The surface that the nanobody covers is made of helices and the loops between them, on a HEAT repeat-containing protein from Parasphingorhabdus halotolerans. All structures and binding outcomes here come from a model, and none is an experimental measurement.

Target sequence: MLDLMMSDSFENRLSGGHPNSLGDTLNVVDDILADQEKLTELIECYDSSDEVVRLRTSNALKRVQLARPSWLLRWTDHLLENIAQIDQASTQWTLAQIFRKMKPDLTDSQYDRAVTILLSNLKHSNDWIVLTQTMETLSSWATRDDGLQKQLKPLLHKHGKDERRSVRNKAEKMLVKLI

Starting nanobody: QVQLQESGGGLVAAGGSLRLSCAASGNVFSIYLMGWYRQAPGKERELVASIDSRGSTYYADSVKGRFTISRDNAKNTVYLAMASLKPEDTAVYYCAAMDDDPKYFIPEDIEFMTYWGQGTQVTVSS

Predicted starting complex, target first:
């Protein structure tokens, strides 16, 4: 009984198969779009110990945001306070993407917290996707935020020396944008 | 610095075939994955197919069985053979490439592509 109930859960549906595949992610998204209350179950999948479940949770959450951006707004503080603490590259780069799209709806307090989180990720991550996505979001915001621009430019200069071409090129492009 | 140049687009009748090519030039030695994305008017850019440096392929469900991606590593060129074309395949097709292995990667996440071509128009008439 318990195993059958878990096999129907989003966590079970988001597990298994090849890590680079979607698993049942698209069907999970369809179920959420048909019933907004199921978004809570998706967000709870970030509590999974399985990194593939968390990876697919992030993919599903971005798809829900694309279709129904307003549905994520009530989760903003949870993303900032709880999800941002997850030590997983895919979670961290997804937060950069989600907050990028969510920017018009952030309060000043939520914006400041998002900036703090993203700057910390940019300082401390070694994952090239976290670095490039985080630079993209922070640079976009810094065009209208002089304080952020002052904090961001030294980090862009640092990453402009990265051995990985994807990181260097992004950093160089973002520095040009902020002139 | 890598440049991607698409070719092979054009107008074709429904049920017909086309073959797209994308040649990569410049400092190409580190390219991990190449792929094709498409963007129809008023829609988001979407994955069509990708192929990694070992020849492993991925296809969007909408094209599976009709499209074939292949890669010539000696020429740094990726090909998309398109068969049984439908009007809904009409789009600008973009070649894309990624330098680094992301460990865990879901191919539909286009934001991770390092390089993009300028695109080539494919139009499928009814």
């Amino acid at each position: 009984m318990l195993d059958l109930m878990m096999s129907d859960s989003f966590e079970n549906r988001l597990s298994g198969g090849h890590p680079n595949s979607l698993g049942d992610t698209l069907n999970v998204v369809d179920d959420i779009l048909a019933d907004q209350e199921k978004l809570t179950e998706l967000i709870e999948c970030y509590d999974s110990s399985d990194e593939v479940v968390r990876l697919r949770t992030s993919n599903a959450l971005k798809r829900v945001q694309l279709a129904r951006p307003s549905w994520l707004l009530r989760w903003t503080d949870h993303l900032l306070e709880n999800i941002a603490q997850i030590d997983q590259a895919s979670t961290q780069w997804t937060l950069a993407q989600i907050f990028r799209k969510m920017k018009p709806d952030l309060t000043d307090s939520q914006y400041d917290r998002a900036v703090t989180i993203l700057l910390s990720n940019l300082k401390h991550s070694n994952d090239w996707i976290v670095l490039t996505q985080t630079m993209e979001t922070l640079s976009s915001w810094a065009t209208r935020d002089d304080g952020l621009q002052k904090q961001l430019k030294p980090l862009l200069h640092k990453h402009g020396k990265d051995e990985r071409r994807s990181v260097r090129n992004k950093a160089e492009k973002m520095l040009v944008k902020l002139i | 610095q890598v440049q991607l140049q698409e070719s092979g687009g054009g107008l074709v009748a429904a049920g017909g075939s086309l073959r797209l090519s994308c040649a990569a030039s410049g400092n190409v030695f580190s390219i991990y994955l190449m792929g094709w994305y498409r963007q129809a008017p008023g829609k988001e850019r979407e994955l069509v197919a990708s192929i990694d440096s070992r020849g492993s392929t991925y296809y969007a469900d909408s094209v599976k069985g009709r499209f074939t991606i292949s890669r010539d590593n000696a020429k740094n060129t990726v090909y998309l053979a398109m068969a049984s074309l439908k009007p809904e395949d009409t789009a600008v097709y973009y070649c894309a490439a990624m330098d680094d292995d992301p460990k865990y990667f879901i191919p539909e996440d286009i934001e991770f592509m390092t390089y993009w071509g300028q695109g080539t128009q494919v139009t499928v008439s009814s």

Residues are numbered sequentially along each chain, without an antibody numbering scheme. The covered surface runs from the target's loop at H18 to L22, across helices bearing L55, N59 and W93, to W128 and R165. The nanobody meets it mainly through CDR3, its third binding loop. Each trial mutates the baseline, the best design so far, and is compared with it.

## Trial 1: position 105

The first mutation is F to P at position 105 in CDR3, where the backbone hydrogen-bonds to the target's N20. By the model, the variant is far less likely to bind, and it is set aside. It has no reliably predicted placement on the target. Proline removes the aromatic ring and the backbone NH while restricting the loop's shape, and any of these changes could be responsible.

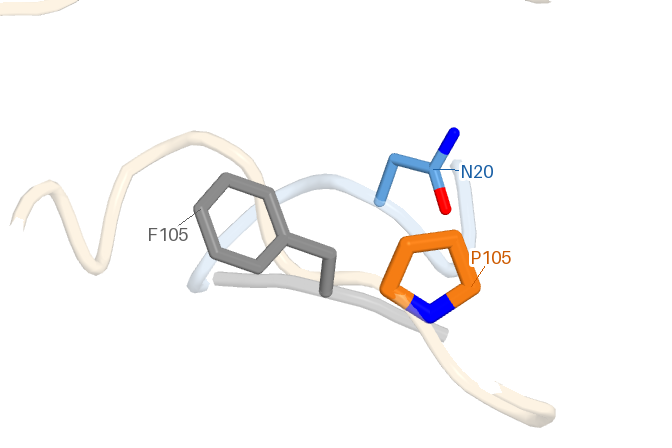
F to P at position 105 beside target N20, with the old side chain gray, the new one orange and target residues blue. Each close-up shows one of several predicted models, with close polar atoms joined by dashes; only those that persist from model to model count as bonds in the text.

## Trial 2: position 106

Next comes I to Y at position 106, whose isoleucine rests against the target's L22, L55, R56 and N59. The predicted likelihood of binding is about the same, so isoleucine stays. Tyrosine gives up R56 but reaches target N20 and S21 and hydrogen-bonds to the backbone of P19. The binder's Y104 meanwhile loses its packing against target E51, so gains and losses may cancel.

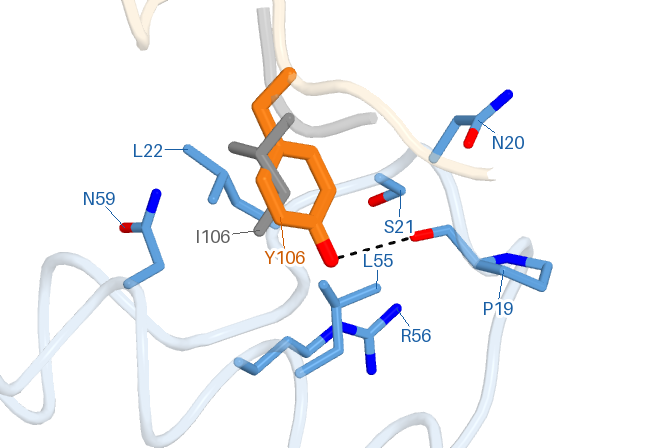
I to Y at position 106, with target P19 to L22, L55, R56 and N59.

## Trial 3: position 112

The mutation F to W at position 112 enlarges a CDR3 ring that lies against the target's W93, I129 and Q133. The model rates this design less likely to bind, and phenylalanine is retained. No dependable complex emerges, so the new contacts are unknown. The site may be too tight for a double ring.

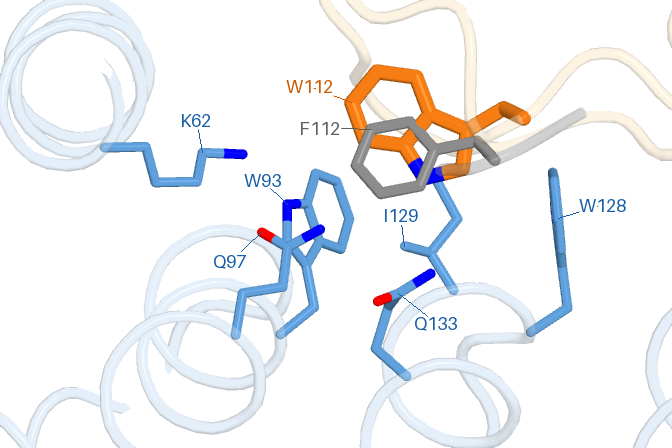
F to W at position 112, with target residues including W93, I129 and Q133.

## Trial 4: position 99

The binder's D99 forms a salt bridge with the target's R165, and the mutation is D to S at position 99. Binding becomes far less likely in the model, which leaves the baseline unchanged. The variant cannot be placed with confidence. Short, neutral serine cannot balance arginine's positive charge, suggesting that the salt bridge anchors this end of the interface.

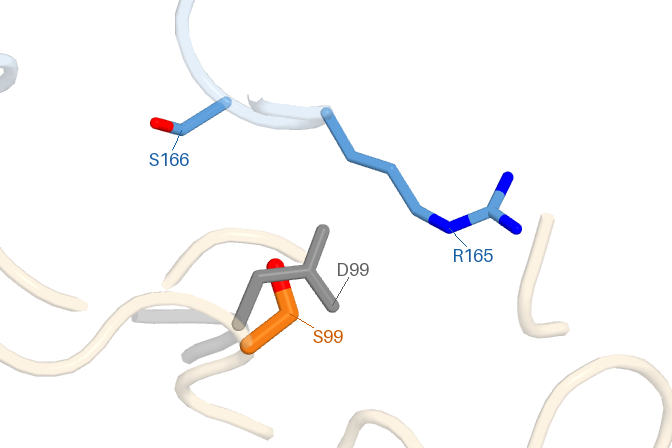
D to S at position 99, with target R165 and S166.

## Trial 5: position 107

With P to Q at position 107, the nanobody replaces a proline that only grazes the target's N20. The result is more likely to bind, by the model, and becomes the baseline. Glutamine lies against N20, and their backbones share a hydrogen bond. The binder's Y58 also gains contact with target H18, and its E108 with target S21 and the L22 backbone. Removing proline frees a backbone NH and probably lets the two loops fit more closely.

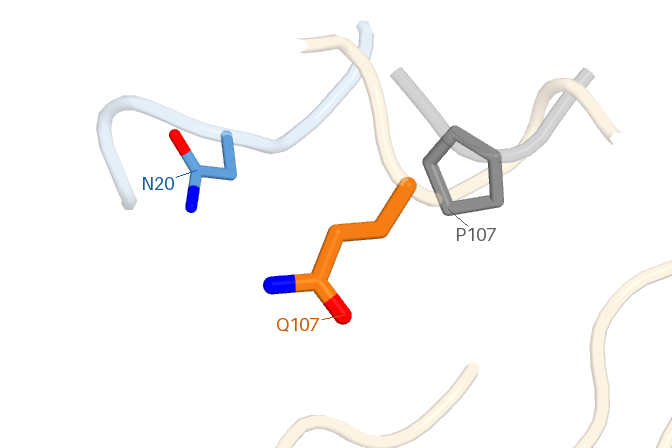
P to Q at position 107, with target N20.

## Trial 6: position 58

In CDR2, Y to S at position 58 removes a ring that touches the target's H18 and S21. The model judges binding less likely, and tyrosine remains. Serine makes no lasting contact, and the binder's E108 loses its links to target S21 and the L22 backbone. A salt bridge gained between binder D109 and target K62 apparently fails to compensate.

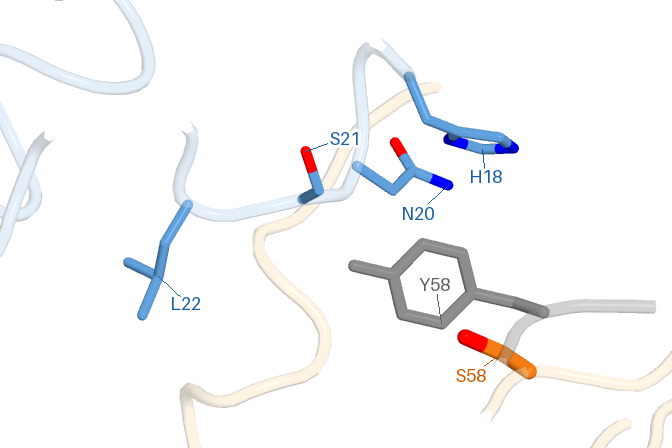
Y to S at position 58, with target H18, N20, S21 and L22.

## Trial 7: position 100

The mutation D to N at position 100 neutralizes an aspartate that touches the target's W128 and R164, hydrogen-bonds to S166 and bonds to W128 through its backbone. This variant is less likely to bind, by the model, and is dropped. Asparagine keeps these contacts except the backbone bond, while binder E108 again loses target S21 and the L22 backbone. A negative charge probably suits the neighborhood of the target's R164 and R165.

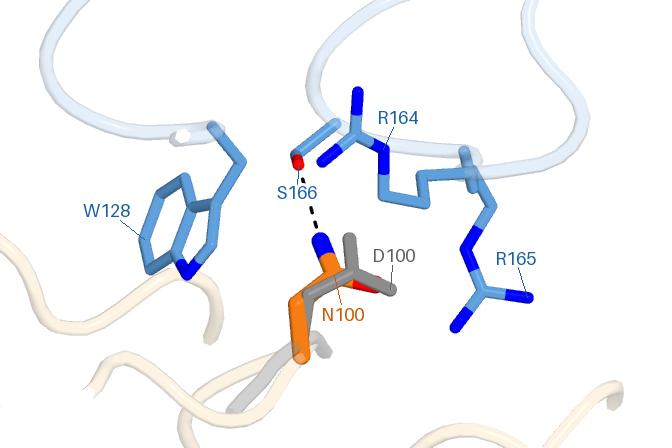
D to N at position 100, with target W128, R164, R165 and S166.

## Trial 8: position 102

The binder's P102 sits against the target's W128, and the mutation is P to G at position 102. The computed chance of binding falls, so proline is kept. Glycine scarcely reaches W128, and binder D100 loses its backbone bond to that residue. Proline plausibly supplies both a nonpolar surface for the tryptophan and stiffness for the loop.

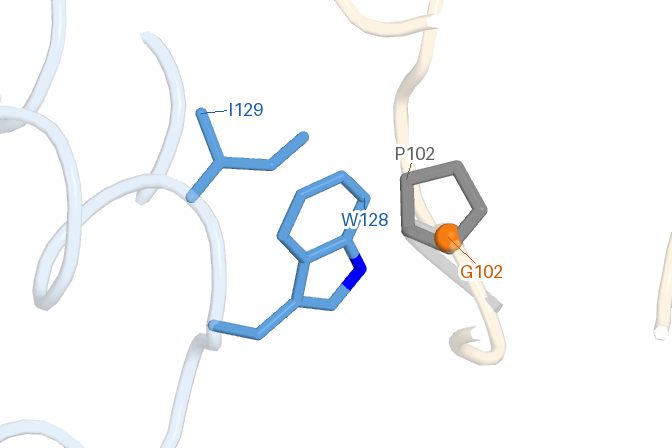
P to G at position 102, with target W128 and I129.

## Trial 9: position 114

Late in CDR3, T to H at position 114 replaces a threonine with no persistent target contact. The model finds this nanobody more likely to bind, and it is carried forward. Histidine reaches the target's W128. Its flat, polar ring may add packing while remaining comfortable near water.

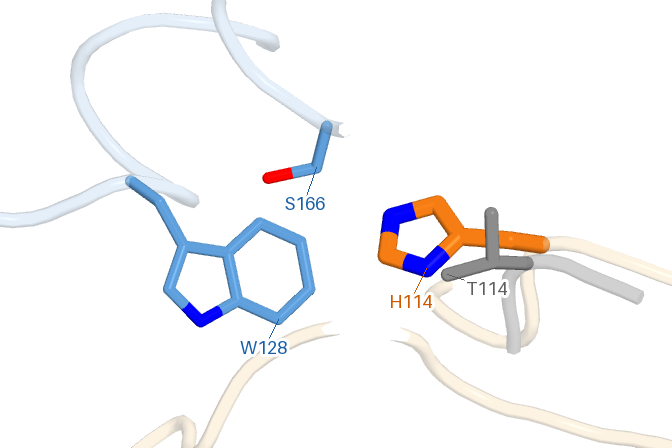
T to H at position 114, with target W128 and S166.

## Trial 10: positions 101 and 104

Two mutations come together, D to E at position 101 and Y to L at position 104. The aspartate's backbone bonds to the target's W128, while the tyrosine touches and hydrogen-bonds to the target's E51. Together they make binding more likely, by the model, and both enter the baseline. Glutamate preserves the backbone bond. Leucine gives up the hydrogen bond but nestles among target P19, E51, V52 and L55. That largely nonpolar patch may suit it, although the trial cannot credit either mutation separately.

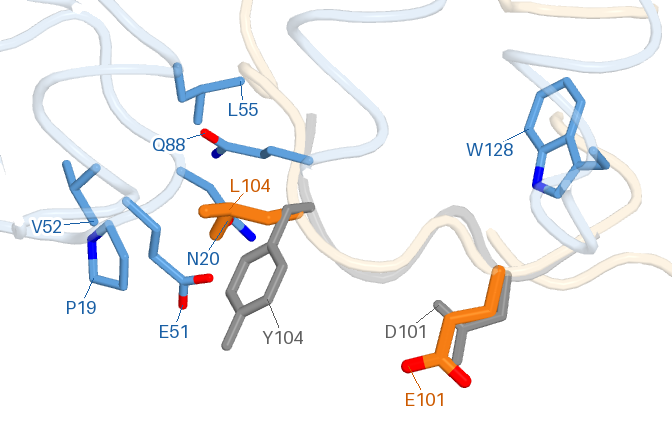
D to E at position 101 and Y to L at position 104, with target residues including P19, E51, V52, L55 and W128.

## Trial 11: position 106

The mutation I to Y at position 106 returns on the current baseline, where isoleucine contacts the target's L22, L55 and N59. This time the model makes binding less likely, and isoleucine stays. Tyrosine touches the same residues, but binder L104 loses target P19 and V52. The larger ring may disturb the leucine's seating, which would explain why it was tolerated in the earlier design.

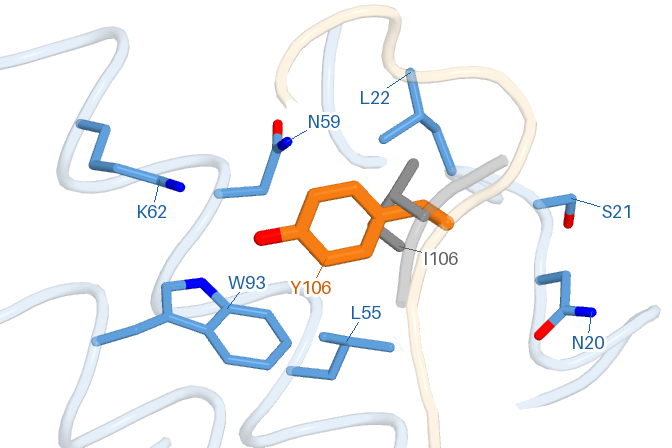
I to Y at position 106, with target residues including L22, L55 and N59.

## Trial 12: position 106

The same isoleucine, against target L22, L55 and N59, undergoes I to R at position 106. Far less likely to bind by the model, the variant is discarded. Arginine touches target N20 and L55 but leaves L22 and N59. Binder L104 again loses target P19 and V52, though binder Y58 gains N20. A long, positive side chain probably fits poorly between leucines and near the target's R56.

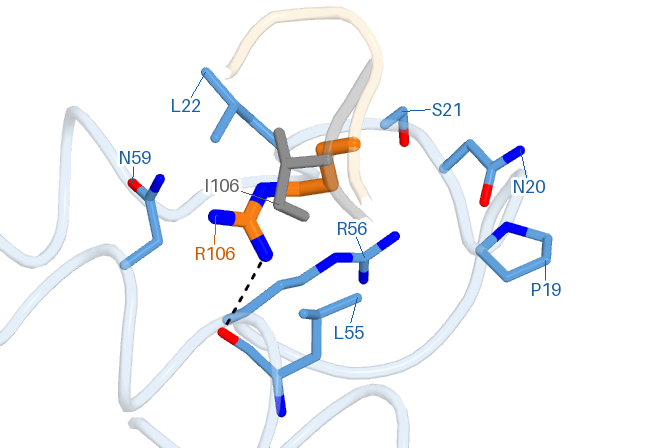
I to R at position 106, with target P19 to L22, L55, R56 and N59.

## Trial 13: position 58

The mutation Y to A at position 58 shortens the side chain resting on the target's H18 and S21. The model again gives a lower likelihood of binding, and the baseline stands. Alanine has no stable contact, although binder I106 picks up target R56. Since serine and alanine both fall short, tyrosine's reach to the target loop seems to matter.

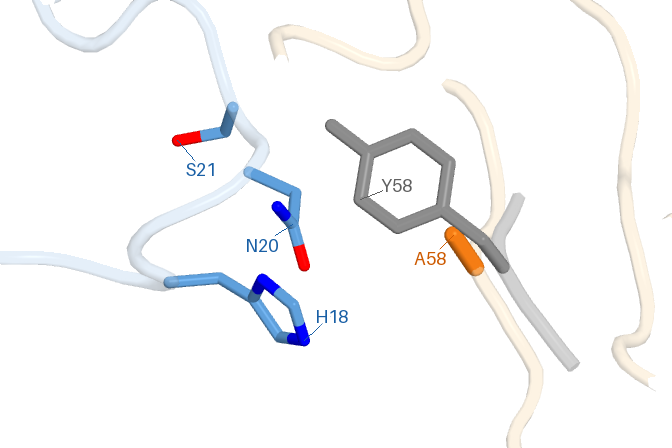
Y to A at position 58, with target H18, N20 and S21.

## Trial 14: position 114

The binder's H114 now lies against the target's W128 and S166, and the mutation is H to F at position 114. The modelled likelihood of binding drops sharply, so histidine is retained. Phenylalanine holds no consistent contact, and binder L104 loses target P19 and V52. An aromatic ring alone is insufficient here, perhaps because the site prefers a polar group.

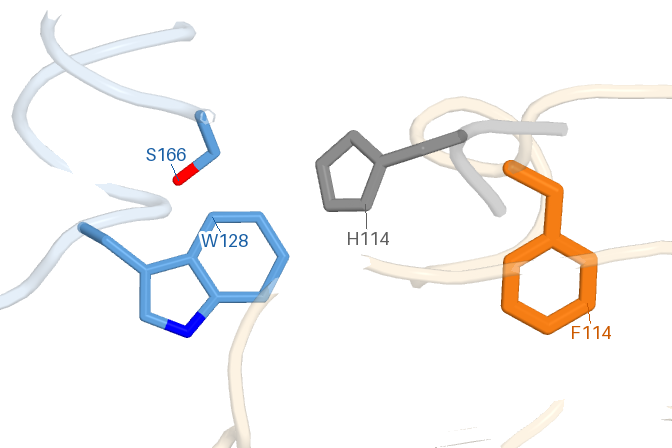
H to F at position 114, with target W128 and S166.

## Trial 15: position 115

The mutation Y to N at position 115 replaces a tyrosine that hydrogen-bonds to the target's R165. By the model, binding is about as likely as before, and the mutation is not adopted. Asparagine makes no sustained contact, while binder I106 gains target R56. The tyrosine's bond therefore appears dispensable.

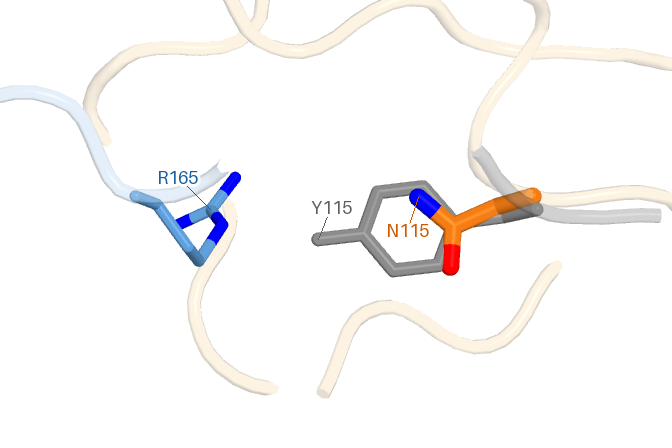
Y to N at position 115, with target R165.

## Trial 16: position 107

The binder's Q107 touches the target's N20 and shares a backbone hydrogen bond with it. After Q to F at position 107, the design is more likely to bind, by the model, and takes over as baseline. Phenylalanine keeps both interactions and adds target H18. Elsewhere, binder I106 gains target R56, and binder E101 loses its backbone bond to target W128. A hydrophobic side chain may cover the target loop better than an amide does.

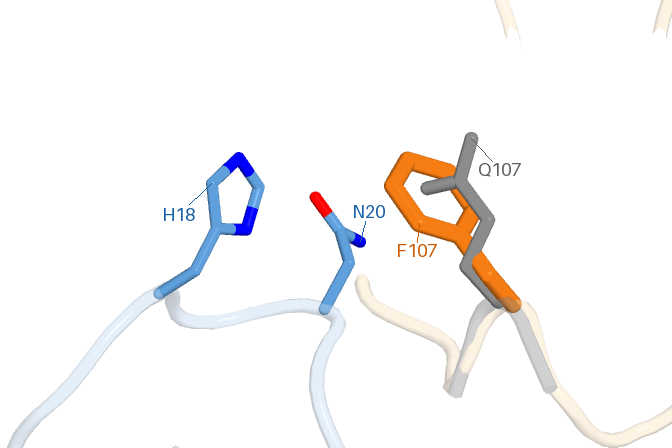
Q to F at position 107, with target H18 and N20.

## Trial 17: position 107

The mutation F to L at position 107 exchanges the ring against target H18 and N20 for a branched side chain. The model sees about the same likelihood of binding, and phenylalanine remains. Leucine loses H18 but keeps the packing and backbone bond with N20. Hydrophobic character thus seems more important than the ring or its H18 contact.

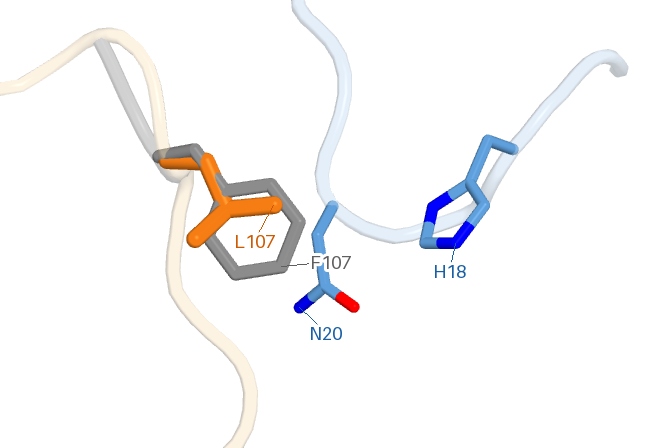
F to L at position 107, with target H18 and N20.

## Trial 18: positions 29 and 114

This trial pairs F to V at position 29, in CDR1, with H to R at position 114. The phenylalanine only brushes the target's R165, while the histidine contacts its W128 and S166. Predicted binding is essentially unchanged, and neither mutation is kept. Valine remains marginal, arginine just reaches target N169, and binder D109 gains a salt bridge with target K62. Position 114 may tolerate another polar residue without the W128 contact, but the paired mutations could mask each other.

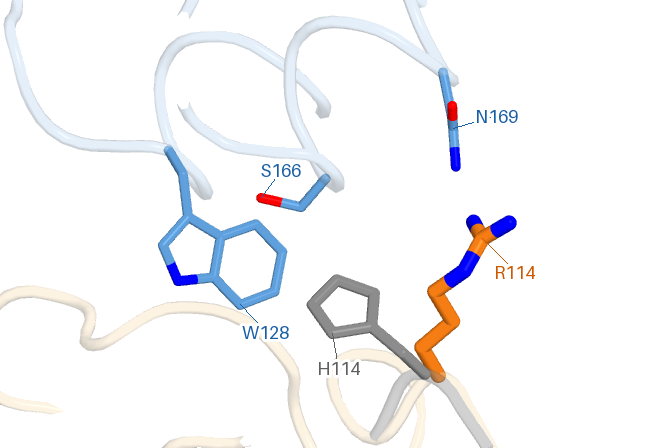
H to R at position 114, with target W128, S166 and N169.

## What the target asks of a binder

The best design overall is the one from trial 16, which carries E101, L104, F107 and H114. By the model, it is far more likely to bind than the starting nanobody.

Final nanobody: QVQLQESGGGLVAAGGSLRLSCAASGNVFSIYLMGWYRQAPGKERELVASIDSRGSTYYADSVKGRFTISRDNAKNTVYLAMASLKPEDTAVYYCAAMDDEPKLFIFEDIEFMHYWGQGTQVTVSS

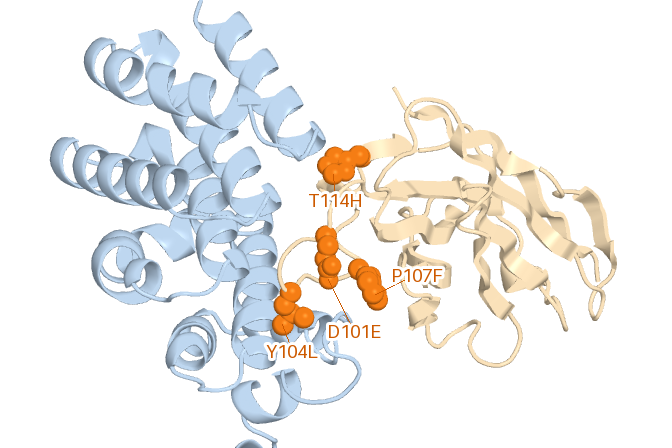
The final complex, with the target pale blue, the binder pale orange and side chains that differ from the start as orange spheres.

The predictions favor a CDR3 that combines acidic anchors with closely fitted nonpolar side chains. Near the target's R164 and R165, they favor aspartates at binder positions 99 and 100. Around the target's W128, they favor proline at 102, phenylalanine at 112 and histidine at 114, where polarity appears useful.

Across the interface, the favored binder has isoleucine at 106 against target L22 and L55, with leucine at 104 beside it, although that leucine was tested only together with E101. The target's loop from H18 to S21 is best met by binder Y58, F105 and a hydrophobic residue at 107, the latter two bonding to N20 through their backbones.

The predictions argue against proline at 105 or 107, neutralizing either aspartate, and shrinking 58 or 102. They also disfavor tryptophan at 112, phenylalanine at 114, and arginine at 106, as well as tyrosine there in the later design containing L104.